Swapping side chains on a minibinder for a Paenibacillaceae oxidoreductase

The target is an SDR family NAD(P)-dependent oxidoreductase from Paenibacillaceae, possibly just one domain of it.

Target sequence: MRKTVLITGVSGGIGKELADRFAKGGHNIVLVARSESKTIELAQEYRKKYGIQATVIAKDVAATGVPEEIYTELKEKGISVDYLVNNAGFGLFGTF

Starting binder: LKELKEKYPKIEGNPTEQIDKLIELFKSGKKEDVYIEDEDNVDFIDIEKINGVKIMNIETYKK

This is the structural model for those sequences.
């Protein structure tokens, strides 16, 4: 059973490092960041390089209601999150 | 910053070792408060488990 990691703040720094490590480790990844184009490129790289599922959510997690929107979207896509990395300076992701 | 470092155990090692150890702690699901540090940043990390989901909360401070 392949586990899924959701990571916020993946454009650089420790967030990017963690995303690379989990993707290389064969985890499916949900990438949450404000920059849609950069995040789509990263997702494509992970799909090509590691053969995993990579999902892009181009949203600002600090905006009101966005954690709930993300939860709903993942539920509709049938994606269960096993690991949550909150790197975008946002508080607790208690929605999951 | 110095007050937070007093409360959080440091993950020792070079940058690669720090990330590897962090991931190992995260996957264990054990509640931990740690920090890692490089030349430019200090990352404070809270690891917890809520409703079966393993969660890492990261706050980065520039040096």
């Amino acid at each position: 059973m392949r586990k899924t990691v959701l990571i916020t703040g993946v454009s650089g720094g420790i967030g990017k490092e963690l995303a690379d490590r989990f993707a290389k480790g064969g985890h499916n990844i949900v990438l949450v960041a404000r920059s849609e184009s950069k995040t789509i490129e990263l997702a494509q790289e992970y799909r090509k390089k590691y053969g995993i599922q990579a999902t892009v959510i181009a949203k600002d997690v600090a905006a009101t209601g966005v954690p709930e929107e993300i939860y709903t979207e993942l539920k509709e896509k049938g994606i269960s999150v096993d690991y949550l990395v909150n790197n975008a300076g946002f508080g607790l992701f208690g929605t999951f | 910053l110095k007050e937070l470092k007093e409360k959080y155990p440091k993950i020792e090692g070079n940058p690669t070792e720090q990330i590897d150890k962090l991931i190992e702690l995260f996957k264990s699901g054990k509640k931990e408060d740690v920090y890692i540090e490089d030349e430019d940043n200090v990352d404070f990390i809270d690891i917890e488990k809520i409703n079966g989901v393993k969660i890492m909360n990261i706050e980065t401070y520039k040096k």

All structures and binding outcomes here are computed, not measured.

The first design swaps N to Y at binder position 51, and we'd expect binding to be far weaker than for the starting design, which remains the running best. N51 sits in a loop and only grazes target F96. With tyrosine, the binder can't be placed reliably on the target. So slight a contact doesn't explain that, though the loop may need asparagine's backbone flexibility to turn.

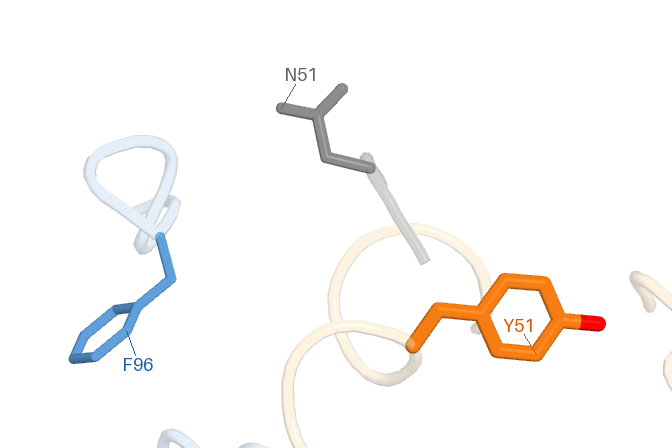
N to Y at position 51, overlaid on the earlier pose near target F96, with the old side chain gray, the new one orange and target residues blue. These views use one predicted model apiece and draw its polar contacts as dashes; the discussion ignores those that don't recur across predictions.

Next come F to I at position 26 and I to L at position 45. The binding outlook is likely neutral, and neither is kept. In the binder's second helix, F26 lies against target F22, Y83 and V85, while the smaller isoleucine reaches only Y83. Binder L45, in the second strand, now brushes target I14. Binder I19 gains target E17 and L18 as binder I23 loses L18, so gains and losses may cancel.

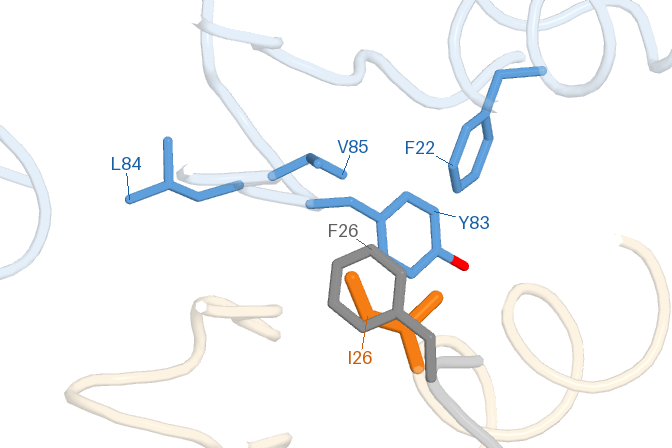
F to I at position 26, with target F22, Y83, L84 and V85.

Should I to A at position 19 and F to W at position 26 be made, recognition of the target is predicted to deteriorate sharply. Binder I19, also in the second helix, covers target I14 and R21, whereas alanine meets only E17. Tryptophan keeps target F22 and Y83 but loses V85. Contacts shift elsewhere too, with binder K27 leaving target Y83 and binder D43 leaving I14. Shrinking one hydrophobic side chain while enlarging another may seat the helix differently.

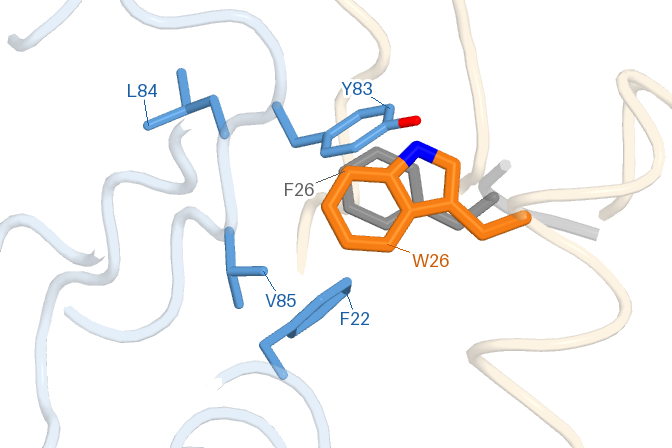
F to W at position 26, with target F22, Y83, L84 and V85.

For the variant with M to Q at position 56, binding probably deteriorates a great deal. M56, in the binder's third strand, makes backbone hydrogen bonds with target L84 and N86 and rests its side chain on V85. The variant has no dependable bound structure. Glutamine offers the same backbone and a similar length, so the likely problem is a polar amide in a greasy spot.

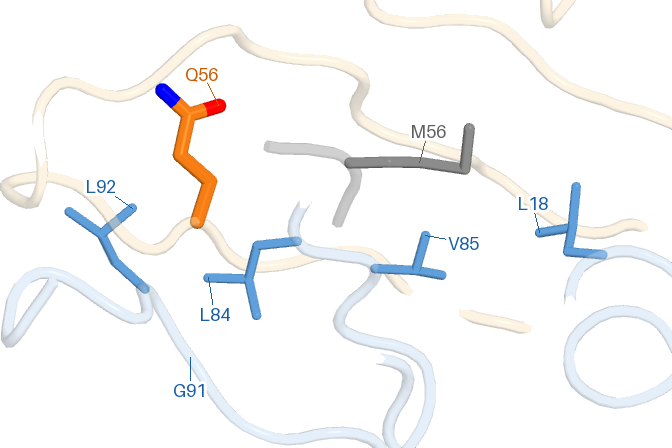
M to Q at position 56, overlaid on the earlier pose with target L18, L84, V85, G91 and L92.

With K to L at position 54, we'd expect binding on par with the running best's, so lysine stays. Either residue, in the third strand, hydrogen-bonds through its backbone to target D82 and L84 and leans on Y83. Binder K27 also picks up a hydrogen bond to target H27. The positive charge at 54 appears dispensable.

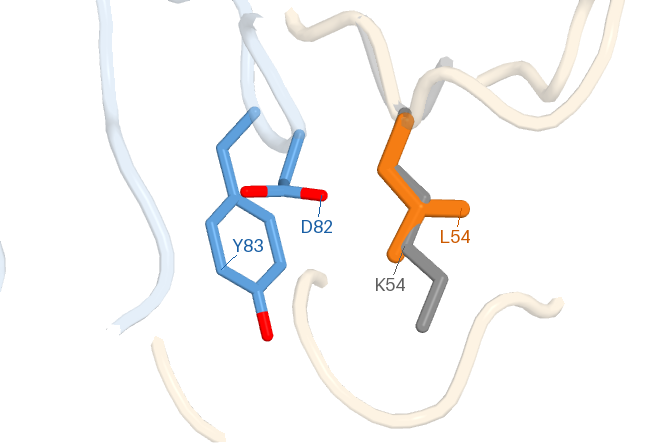
K to L at position 54, beside target D82 and Y83.

The next design combines F to Y at position 26, I to V at position 36 and I to L at position 58. Its binding outlook is likely very negative, and its placement is uncertain. Binder I36, in the first strand, and I58, in the third, both touch target I14, and I58 also meets N87 and bonds to the backbone of N86. These modest swaps could disturb the fit around target I14 and F22 together, but none can be blamed individually.

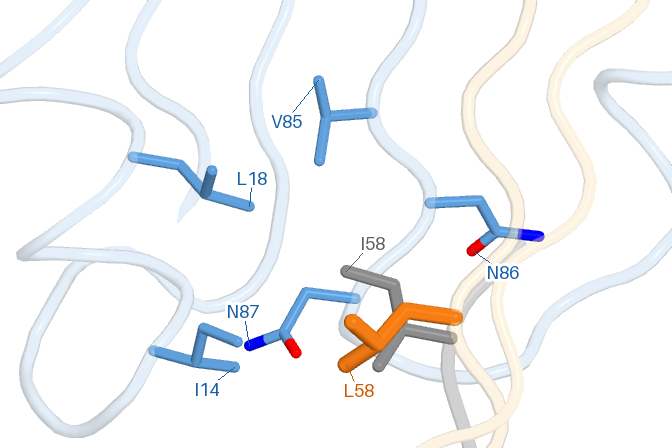
I to L at position 58, with target I14, L18, V85, N86 and N87.

Should F to Y at position 26 be paired with V to Y at position 53, predicted recognition deteriorates. Binder Y26 keeps target F22, Y83 and V85 and adds a hydrogen bond to the backbone of L84. In the third strand, binder V53 only skims target V81, D82 and L84, while Y53 lies against V81 and F96. The added contact doesn't help, perhaps because the hydroxyl or the extra bulk crowds the paired strands.

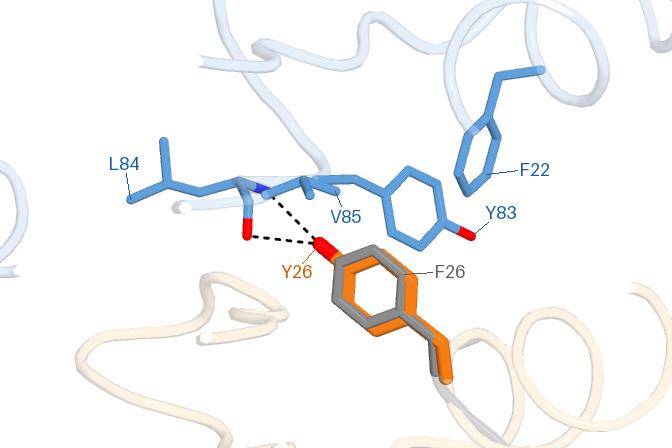
F to Y at position 26, with target F22, Y83, L84 and V85.

With L to Q at position 22, K to Q at position 27 and I to M at position 36, binding probably weakens. In the second helix, binder Q22 gives up leucine's light touch on target I14 and L18, while Q27 stays on Y83 and hydrogen-bonds to H27. Binder M36 still meets target I14. Elsewhere, binder I19 trades target I14 for E17, and binder F26 loses V85. The lost hydrophobic contact plausibly outweighs the new bond.

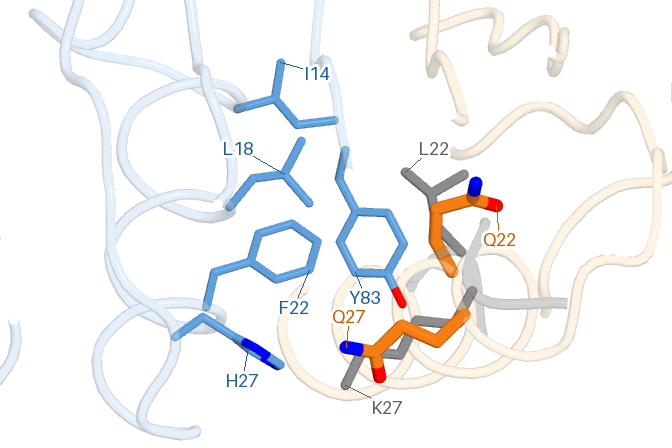
K to Q at position 27 and L to Q at position 22, with target I14, L18, F22, H27 and Y83.

For D to R at position 20, we'd expect binding to be much weaker than the running best's. Binder D20 forms a salt bridge from the second helix to target R21, and with arginine no clear binding mode emerges. This lone swap puts like charges face to face, which is the natural explanation.

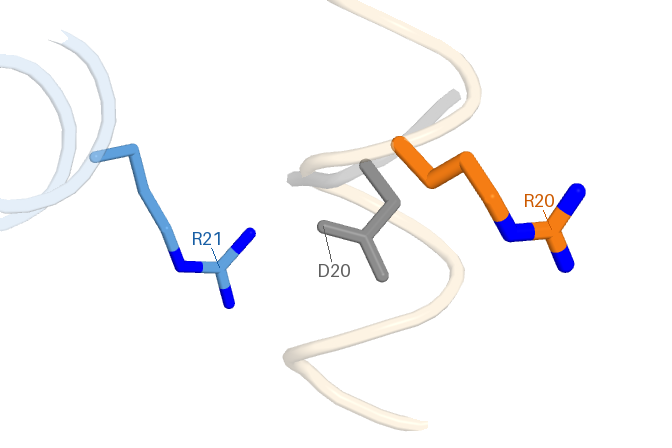
D to R at position 20, overlaid on the earlier pose opposite target R21.

For I to M at position 23 with N to D at position 57, the binding outlook is likely strongly negative. Binder I23 nestles among target L18, R21 and F22, and binder N57, in the third strand, hydrogen-bonds to target N86. The variant's position on the target is unresolved. Methionine is floppier than isoleucine, and aspartate adds a charge while losing a side-chain hydrogen-bond donor, so either could be responsible.

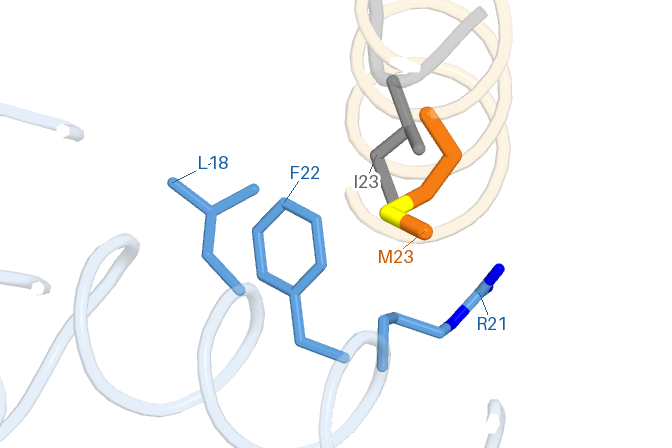
I to M at position 23, with target L18, R21 and F22.

Should I to F at position 55 accompany N to D at position 57, recognition is expected to fall steeply. Binder I55 rests on target L84, next to the paired backbones, where a ring may not fit. Again there is no trustworthy bound structure. Aspartate at 57 is common to both of these designs, which makes it a suspect, though it is never tested alone.

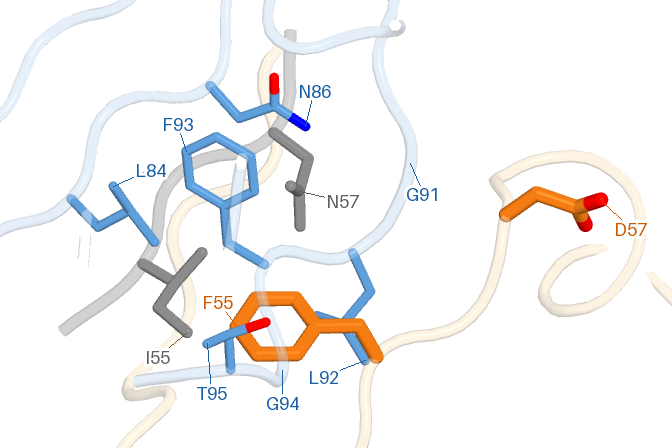
I to F at position 55 and N to D at position 57, overlaid on the earlier pose with target L84, N86 and G91 through T95.

For D to Y at position 43, binding probably improves, and this design becomes the running best. The position is in the binder's second strand and touches target I14 both before and after. The partner is unchanged, but an aromatic ring should cover an isoleucine better than a short, charged carboxylate that prefers water.

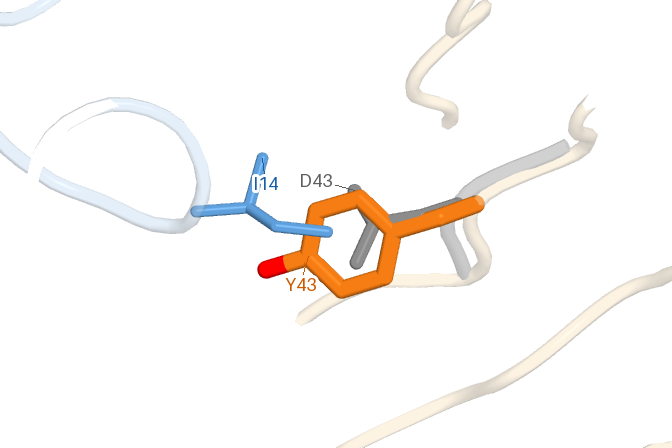
D to Y at position 43, against target I14.

On top of Y43 come T to S at position 16, S to T at position 28 and K to H at position 54. We'd expect stronger binding than the running best's, and all three carry forward. In the second helix, binder T16 only grazes target R21, whereas serine hydrogen-bonds to it. Binder position 28 has no lasting target contact either way. Binder H54 keeps the backbone bonds to target D82 and L84 and the contact with Y83. The serine's bond is an appealing explanation, but it isn't isolated.

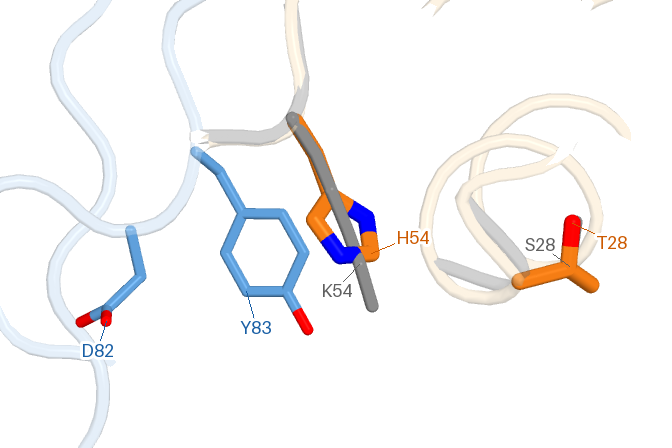
K to H at position 54 and S to T at position 28, with target D82 and Y83.

With Y to S at position 35 and N to Y at position 41, the binding outlook is likely neutral, and the running best stands. These positions, in the binder's first and second strands, hold no steady contact with the target before or after. Neighboring binder I36 picks up contact with target I14, to no evident benefit.

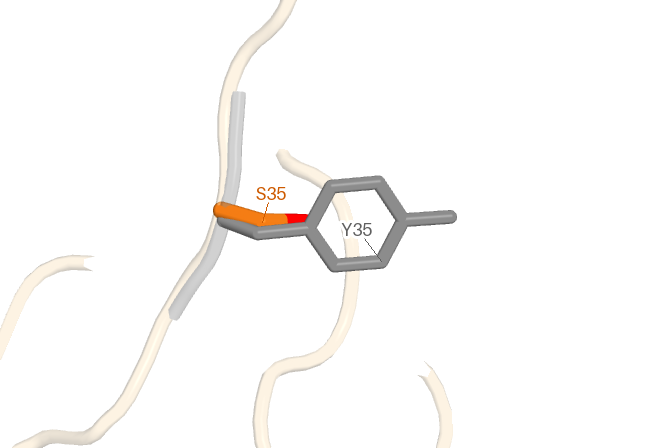
Y to S at position 35, with no target residue close enough to draw.

Should S to R at position 16, F to W at position 26 and K to N at position 27 be made, predicted recognition drops sharply. Binder R16 loses serine's hydrogen bond and brings a positive charge near target R21. Yet binder W26 adds target L84 to F22, Y83 and V85, binder N27 gains a hydrogen bond to Y83, and binder I55 reaches F93. Charge repulsion or an oversized ring could outweigh those gains.

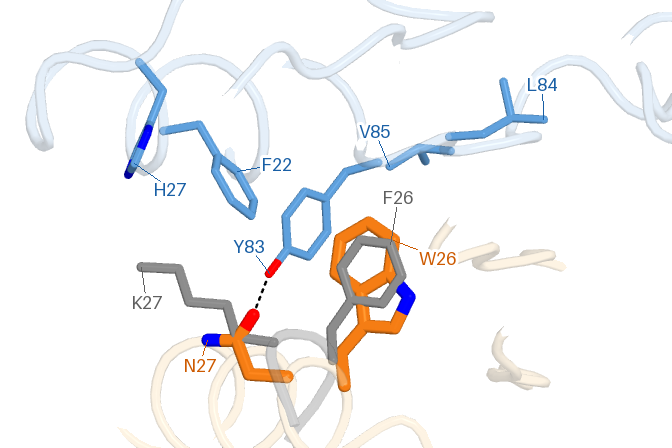
F to W at position 26 and K to N at position 27, with target F22, H27, Y83, L84 and V85.

For I to W at position 19 with Y to S at position 43, binding probably deteriorates. In the running best, binder I19 touches target I14, E17 and R21, and tryptophan extends this to L18. Binder S43, however, scarcely reaches target I14. Uncovering I14 would fit the earlier gain from tyrosine, although the tryptophan may also be too bulky.

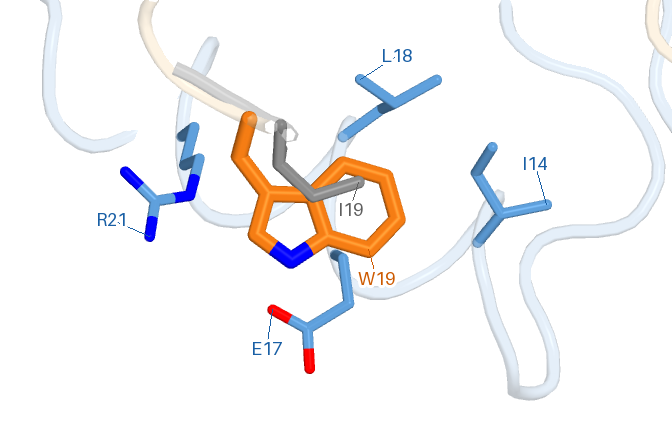
I to W at position 19, with target I14, E17, L18 and R21.

With I to L at position 19, E to Y at position 32 and I to L at position 47, we'd expect binding to match the running best's, and none is adopted. Binder L19 meets target I14, E17 and R21 just as isoleucine does, suggesting that a similarly sized hydrophobe will serve. Binder positions 32 and 47, in the first and second strands, stay off the interface.

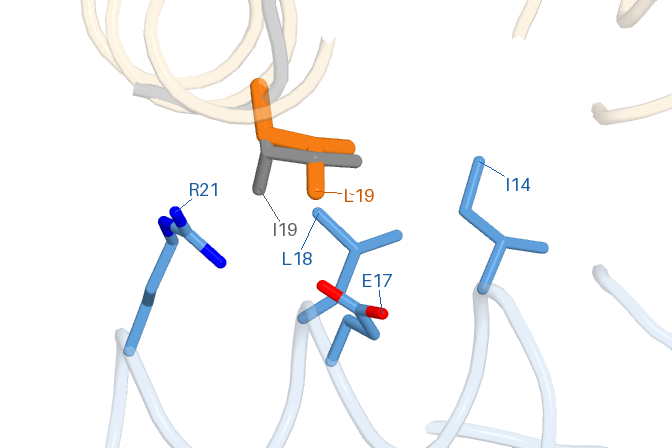
I to L at position 19, with target I14, E17, L18 and R21.

For K to Y at position 5 with I to L at position 47, the binding outlook is likely positive, and both join the running best. Neither binder position 5, in the first helix, nor 47 holds a steady target contact before or after, so contacts don't explain the gain. An effect on the binder's own fold is possible.

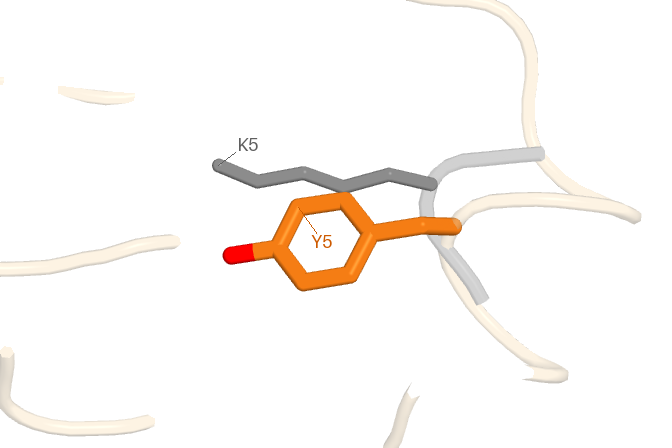
K to Y at position 5, with no target residue close enough to draw.

Should P to S at position 15 and Y to R at position 43 be made, recognition is predicted to stay about the same, so the running best is unchanged. Binder position 15, in the second helix, stays clear of the target. Binder R43 lies against target I14 as tyrosine does, presumably using its long aliphatic stem. Reach may matter more here than aromaticity.

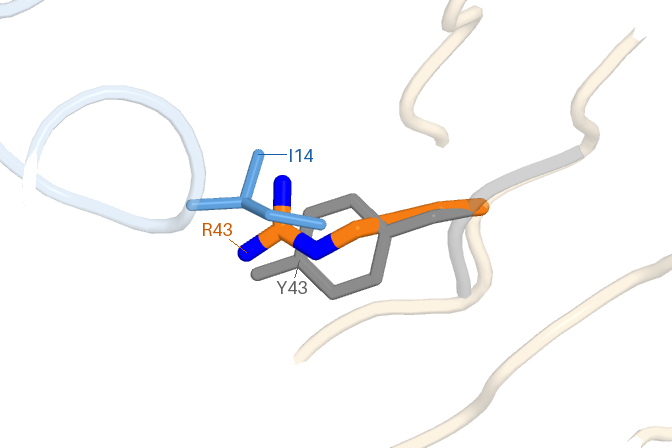
Y to R at position 43, against target I14.

The overall best design carries Y5, S16, T28, Y43, L47 and H54. It is predicted to bind far better than the start, with a confidently modelled interface.

Final binder: LKELYEKYPKIEGNPSEQIDKLIELFKTGKKEDVYIEDEDNVYFIDLEKINGVHIMNIETYKK

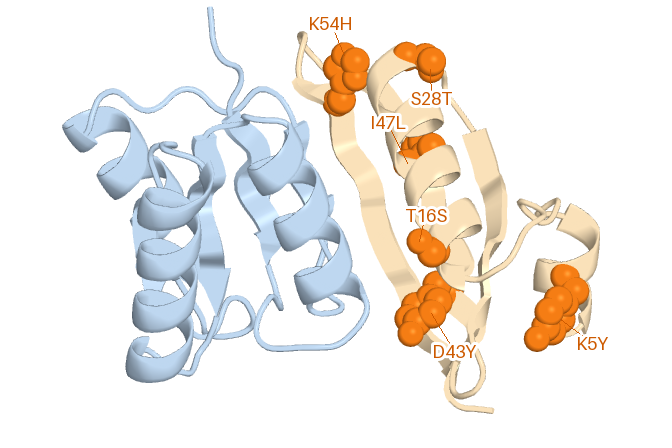
The final complex, with the target pale blue, the binder pale orange and side chains that differ from the start as orange spheres.

The predictions favor a binder that pairs its third strand, at positions 54, 56 and 58, with the backbone of target D82, L84 and N86. Binder position 54 accepts lysine, leucine or histidine against target Y83, but 56 wants a hydrophobe such as methionine against V85. Binder I55, N57 and I58 are safest left alone, though they are only changed alongside other swaps.

From the second helix, the predictions favor medium hydrophobes at binder positions 19 and 23 against the target helix bearing E17, L18, R21 and F22, and phenylalanine at 26 against target F22, Y83 and V85. Target R21 suits aspartate at binder position 20, and possibly serine at 16. Target I14 appears to want a long side chain at binder position 43, such as tyrosine or arginine.

The swaps to avoid, by these predictions, are a positive charge facing target R21, glutamine at binder position 56 and tyrosine at 51. Every design with tyrosine or tryptophan at 26, or aspartate at 57, also has weaker predicted binding, though always in company with other swaps.